# A nanobody against an alanine-rich face of 2'-5' RNA ligase

A glycine interrupts a run of small residues on one helix of 2'-5' RNA ligase, leaving the backbone open to approach. With a neighboring helix, it forms the largely nonpolar site of this target.

Target sequence: MGEDGEPAEAAGESTDAAPAHPFVAVAFVDPTGIGQRFGKRHWPLHVTLLRFDTAPAAAHAAVAGAVAASGAALPLRVRIGADADFGYRGRVRVSLVEPDAGLQVLHDRLREAVAAVGGRIHSPQHTGHGFRPHVSVQGERRVHTGQVVTLATVALVDMAPDGDTDWRVPLEAWP

Starting nanobody: QVQLQESGGGLVQPGGSLRLSCAASGTVTISDAMGWYRQAPGKERELVASIFSGDVTNYAESVEGRFTISRDNVKNTLYLQMNSLKPEDTAMYYCRDIFSPSWGQGTQVTVSS

Predicted starting complex, target first:
């Protein structure tokens, strides 16, 4: 049971197009360097905006377009709300982000862009009106109820750099 | 909002070709994230082709290999080249910035013998 709980997808092959590759768009709470690999269990604190599969060039274009279309919303200052337990059997402790219109717009533009480039959005029932932004607890590191955090950038994160799903790498950030 | 005008539609026989144009008016330019959509009678509007920054394109499965989206930044115009047209391509066609809340009047494409 991984941190997202998603069902296995059916495998498909095509010789005509670049294979779909797993990405996530996030807003890091902890400062995080572009190109710096980290292990799948050692995420810096972040808010996940959208998980998706696309061809790599499409991922960069979609996220860039979505951020540009969000109207200089960044940086966002958001308030941390209640704790909750997500994931299989509630094993992922999170802090919810209180509703924020700018964060919702950013998420919506990302959904629209990824769909328009032919990407596959993970867990679509948790997007759009079902979007529940949160910051997962990472070991002993966490955010706390009532805290205001600044989300300054959106980063595109490669979920399987060089095909290795044990690692993550931020590829690009906007602004 | 960008004012967009679609043109180039018409009546064509199956297997024929049409090129649609989408011109932005005034001092505005077509954006880096544009799409062509279509709506057949009684159906929902669907995205048929998109073009993003760096000429990253995507096509609906039903039109892939037959339609080509392109843009000419000098003429401030978006195009949809439609080849091997089929009766099921009959629809009103619209161009739009992917993120725009607005739609133009569209241009009608009718494919029939």

Numbering is sequential along each chain and follows no antibody scheme. All structures and binding changes described here are computational predictions, not experimental observations.

The glycine is target G65. The starting nanobody covers it with F99 of CDR3, while F52 of CDR2 spans the two helices and binder L47, S50 and I98 gather around target A116. Each variant is made from, and compared with, the best design so far, called the parent sequence.

## V56L and F99T

In CDR2, V56 rests on target A57, A58 and A61, while binder F99 covers target G65, A69, R109, E112 and A113. Changing them to leucine and threonine is predicted to weaken binding greatly. No reliable complex emerges. Threonine probably cannot replace a broad aromatic ring, although the longer leucine may share the blame.

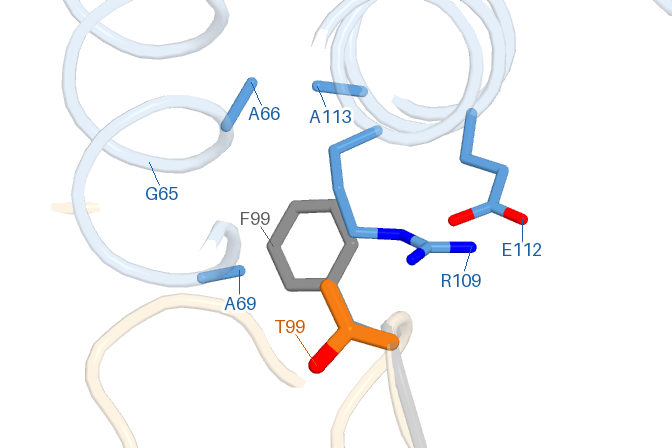
F99T is laid onto the parent pose, with the old side chain gray, the new one orange and target residues, including G65, R109 and E112, blue. Only one of the repeated predictions is pictured each time, with dashes for its possible hydrogen bonds; the description keeps to bonds found in a majority of the models.

## S50G and F52P

The hydroxyl of binder S50, in CDR2, hydrogen-bonds to the backbone of target A116, and binder F52 touches target A61, A62, A113, A116 and V117. With glycine and proline in their places, the variant ranks far lower. Its placement is uncertain. Glycine removes the hydroxyl and proline restricts the backbone, and either could undo the fit.

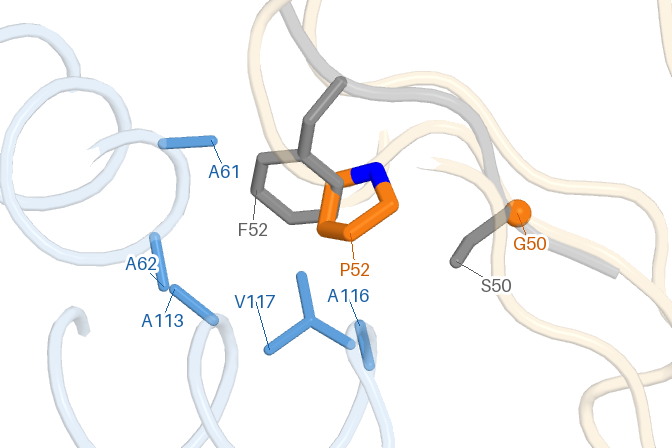
F52P and S50G are overlaid on the parent pose near target A61, A116 and V117.

## F52V and V56R

Valine replaces the binder ring that spans both helices, and arginine replaces the binder valine beside target A57, A58 and A61. This pair scores far below the parent sequence and yields no trustworthy pose. Valine may have too little reach, and the alanines offer arginine no charged partner.

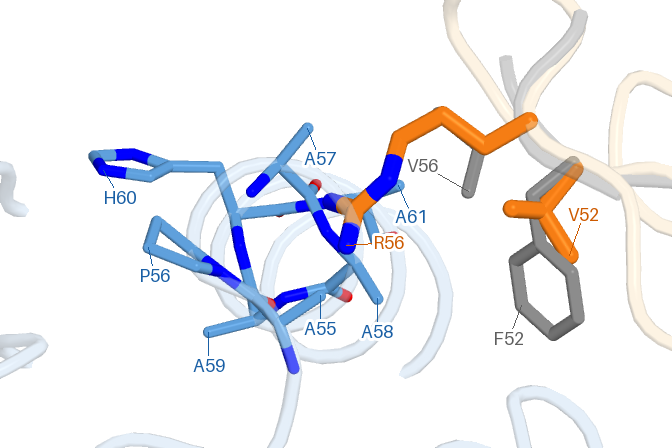
F52V and V56R are superimposed on the parent pose beside target A55 through A61.

## D32N and N58H

D32 in CDR1 has no lasting contact with the target, while N58 in CDR2 lies against target V117. Together the mutations are predicted to strengthen binding, and this variant becomes the parent sequence.

Binder H58 touches target V117 and G118 and hydrogen-bonds to the V117 backbone, while binder N32 grazes target G65, A68 and A69. The nanobody shifts, taking its V56 off target A57 and A58. Histidine plausibly suits the exposed backbone at the helix end, and a neutral amide should be easier than a carboxylate to hold near alanines. Their contributions cannot be separated.

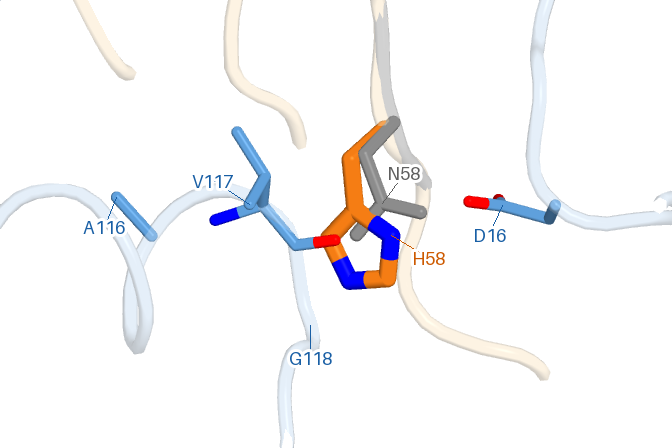
N58H appears near target A116, V117 and G118, with the old binder laid onto the new pose.

## F52A and F99L

Both binder phenylalanines bridge the helices, F52 around target A61 and V117, and F99 around target G65 and A113. Exchanging them for alanine and leucine gives a much lower ranking. The nanobody docks differently, its A52 brushing target I34 and E172 and its L99 meeting target H60 and L171. Too little nonpolar surface may remain to hold the original site.

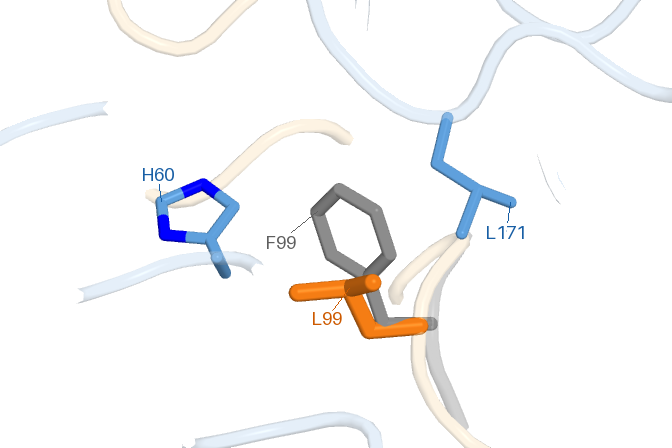
F99L is shown by target H60 and L171, with the old binder superimposed on the new pose.

## G54R and F99V

G54 in CDR2 makes no persistent contact, whereas binder F99 lies across target G65, A66, A69, R109, E112 and A113. Predicted binding weakens sharply with arginine and valine, and no dependable pose is found. The missing ring is again a likely cause, though replacing glycine could also strain the CDR2 turn.

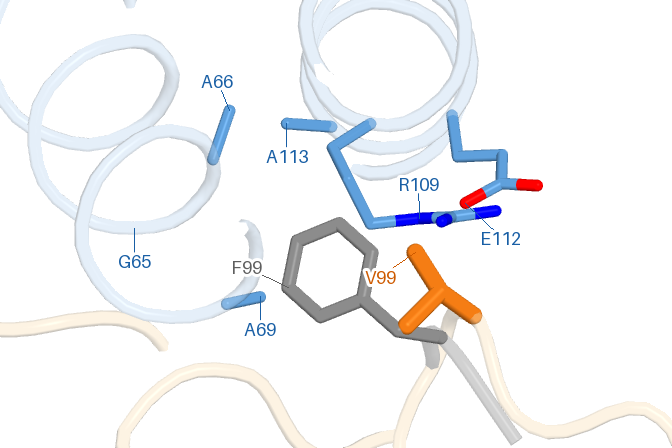
F99V is placed on the parent pose among target G65, A69, R109 and E112.

## F52H and S53T

Histidine replaces binder F52 on its patch of alanines and valine, and threonine replaces binder S53, which only skims target A61. The variant scores far below the parent sequence. There is no convincing complex to inspect, but a polar imidazole may be poorly matched to side chains that cannot hydrogen-bond.

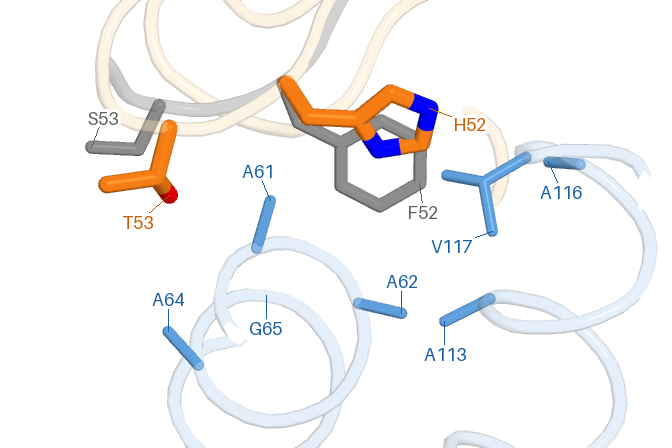
F52H and S53T are overlaid on the parent pose near target A61, G65 and V117.

## S50L and G54E

Binder S50, hydrogen-bonded to target A116, becomes leucine, and the noncontacting binder G54 becomes glutamate. The result ranks far lower.

Binder L50 touches target A116 and V117, while binder E54 finds no steady partner. In a shifted pose, binder F52 gains target G65 and binder H58 gains target A58. However, binder L47 and F52 leave target A116, and the histidine loses its backbone hydrogen bond. The added bulk seems to displace better interactions.

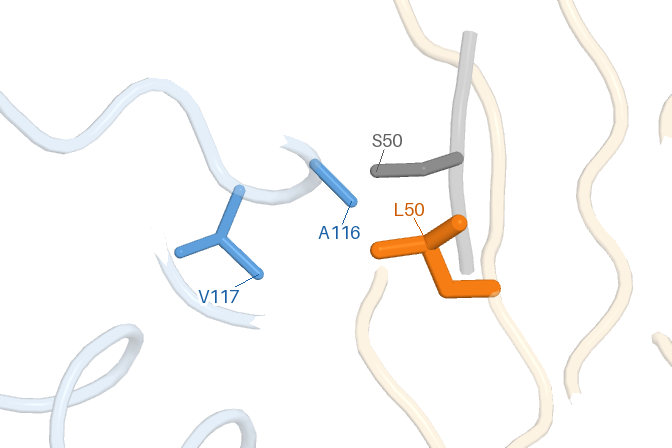
S50L is shown beside target A116 and V117.

## F52L and S53P

Leucine replaces binder F52, which touches target A61, A62, A113, A116 and V117, and proline replaces binder S53 at the edge of target A61. The variant scores above the parent sequence, and both mutations are carried forward.

Binder L52 retains target A61, A62 and V117, and binder P53 settles on target A64 and G65. Elsewhere, binder N32 closes onto target G65, binder T57 pairs backbones with target E13, and framework S70 hydrogen-bonds to target E9. Leucine apparently preserves enough nonpolar reach, while proline may stiffen the turn and fill the space over the glycine. Neither mutation is tested alone.

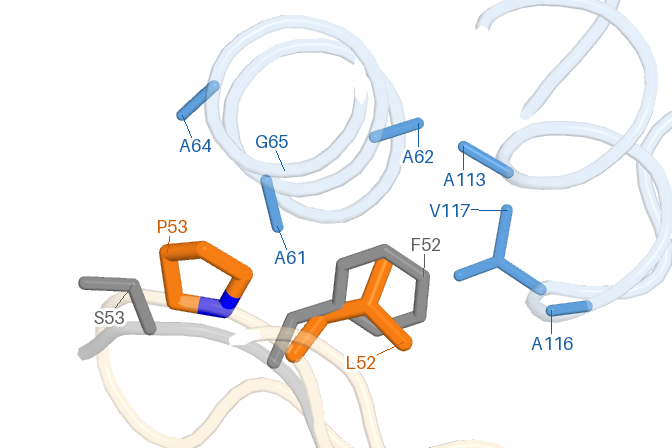
F52L and S53P appear with target A61, A62, A64, G65 and V117.

## H58L and Y59R

Binder H58 now hydrogen-bonds to target D16 as well as the V117 backbone. Its neighbor Y59 touches target S14 and bonds through its own backbone to target D16. Leucine and arginine here are predicted to weaken binding severely, leaving the pose unresolved. Leucine's side chain cannot form hydrogen bonds, which may break a link between the target's helix and its N-terminal loop.

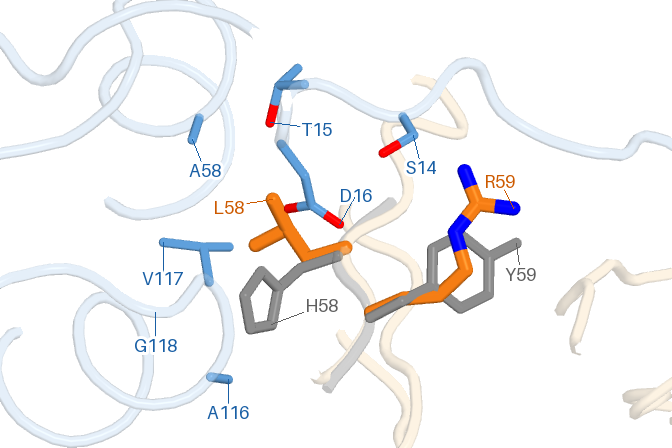
H58L and Y59R are laid onto the parent pose near target S14, D16 and V117.

## L52Y and T57S

Binder L52 sits on target A61, A62 and V117, while T57 in CDR2 touches target G12 and hydrogen-bonds to the backbone of target E13, S14 and T15. With tyrosine and serine, the design ranks far lower and has no reliable placement. Tyrosine may bury an unsatisfied hydroxyl, and serine may support an extended backbone less well than threonine.

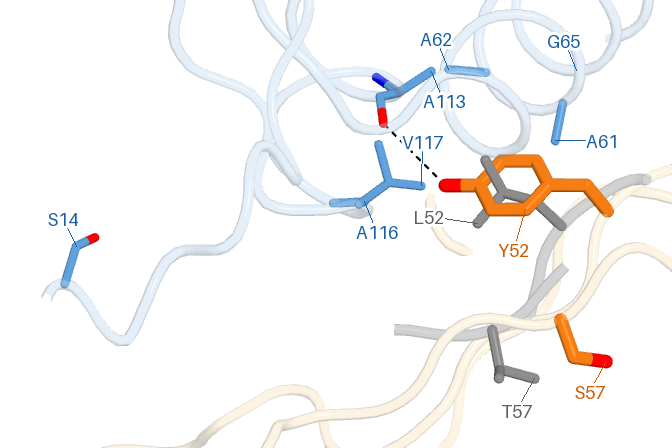
L52Y and T57S are shown with target S14, A61, A62 and V117.

## T29S and N32Y

In CDR1, T29 has no steady contact, while N32 lies against target G65 and hydrogen-bonds to its backbone. The serine and tyrosine variant scores far below the parent sequence.

Binder S29 stays free, and binder Y32 keeps the hydrogen bond and adds target A68. Yet binder P53 leaves target A64 and G65, and framework R19 loses a salt bridge to target E9. The larger ring may prop the interface open.

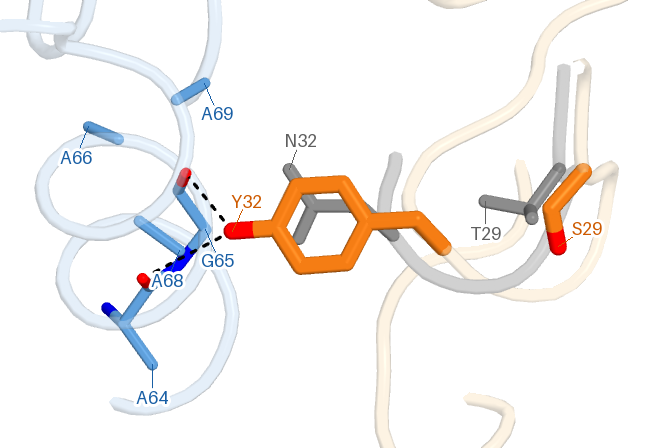
N32Y and T29S appear with target A64, G65 and A68.

## D55N and Y59L

In CDR2, D55 pairs backbones with target E13, and Y59 contacts target S14 and D16. Asparagine and leucine leave the ranking essentially unchanged, so the parent sequence is retained. Both new residues keep their backbone hydrogen bonds, although the contact with target S14 disappears. These positions probably contribute mainly through the main chain.

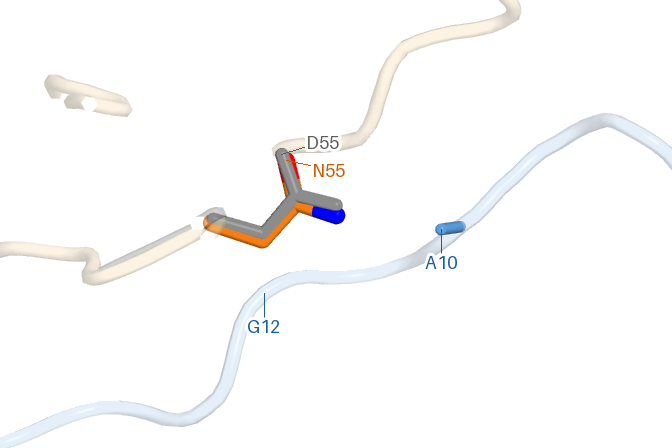
D55N is shown near target A10 and G12.

## P53S and V56I

Binder P53, over target A64 and G65, reverts to serine, and binder V56, on target A61, grows to isoleucine. A large weakening of binding is predicted.

As the pose shifts, binder S53 only grazes target A61 and binder I56 meets target A58. Binder N32 releases target G65, and the salt bridge to target E9 breaks. A looser turn, crowding by isoleucine, or both could be responsible.

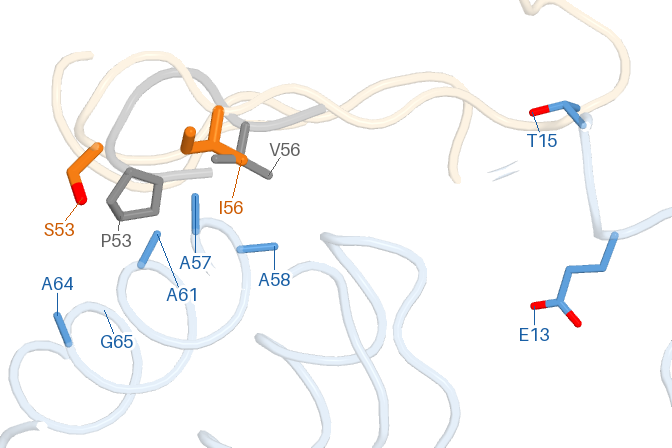
V56I and P53S appear with target A58, A61, A64 and G65.

## N32W and T57K

Tryptophan replaces binder N32 on target G65, and lysine replaces binder T57 along target G12 to T15. The variant ranks far lower than the parent sequence.

The nanobody shifts, with its W32 on target A68 and A69 and its K57 lacking any steady contact. Binder P53 lifts off the helix, and the salt bridge to target E9 is lost. Tryptophan seems too large for the space over the glycine, and lysine may disrupt the pairing with the loop.

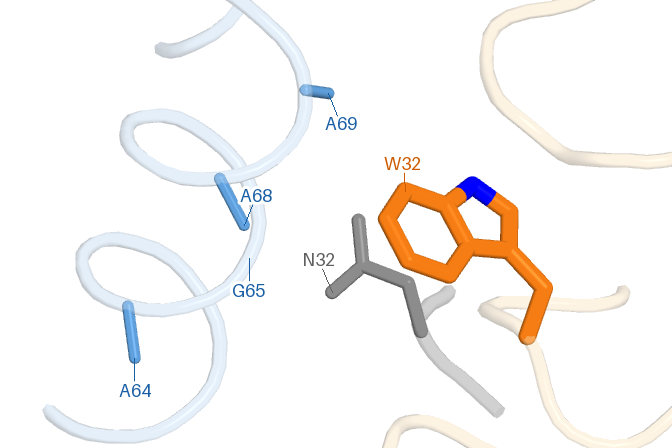
N32W is shown beside target A64, G65, A68 and A69.

## The resulting complex

The best design carries D32N, F52L, S53P and N58H. It ranks far higher than the starting nanobody, and its interface is predicted with confidence.

Final sequence: QVQLQESGGGLVQPGGSLRLSCAASGTVTISNAMGWYRQAPGKERELVASILPGDVTHYAESVEGRFTISRDNVKNTLYLQMNSLKPEDTAMYYCRDIFSPSWGQGTQVTVSS

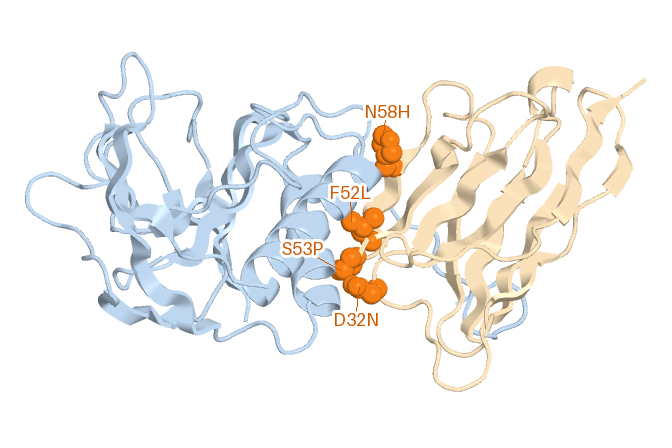
The whole complex shows the target in pale blue and the binder in pale orange, with the mutated side chains as orange spheres.

## What this target wants from a binder

On the helices, the predictions favor close nonpolar contact: phenylalanine at binder position 99, leucine at 52 paired with proline at 53, and valine at 56, with L47 and I98 against target A116. They also favor modestly sized polar side chains that reach exposed backbone, as binder N32, S50 and H58 do at target G65, A116 and V117, respectively.

The target's N-terminal loop is held by binder T57 and the backbones of binder positions 55, 59 and 71, while framework R19 and S70 engage target E9. Positions 55 and 59 tolerate at least some change.

The predictions disfavor variants that shrink binder position 99, put short or polar residues at 52, add bulk at 32, 50 or 56, charge position 54, or replace T57 or H58. Because every mutation comes with a partner, each of these preferences remains an inference.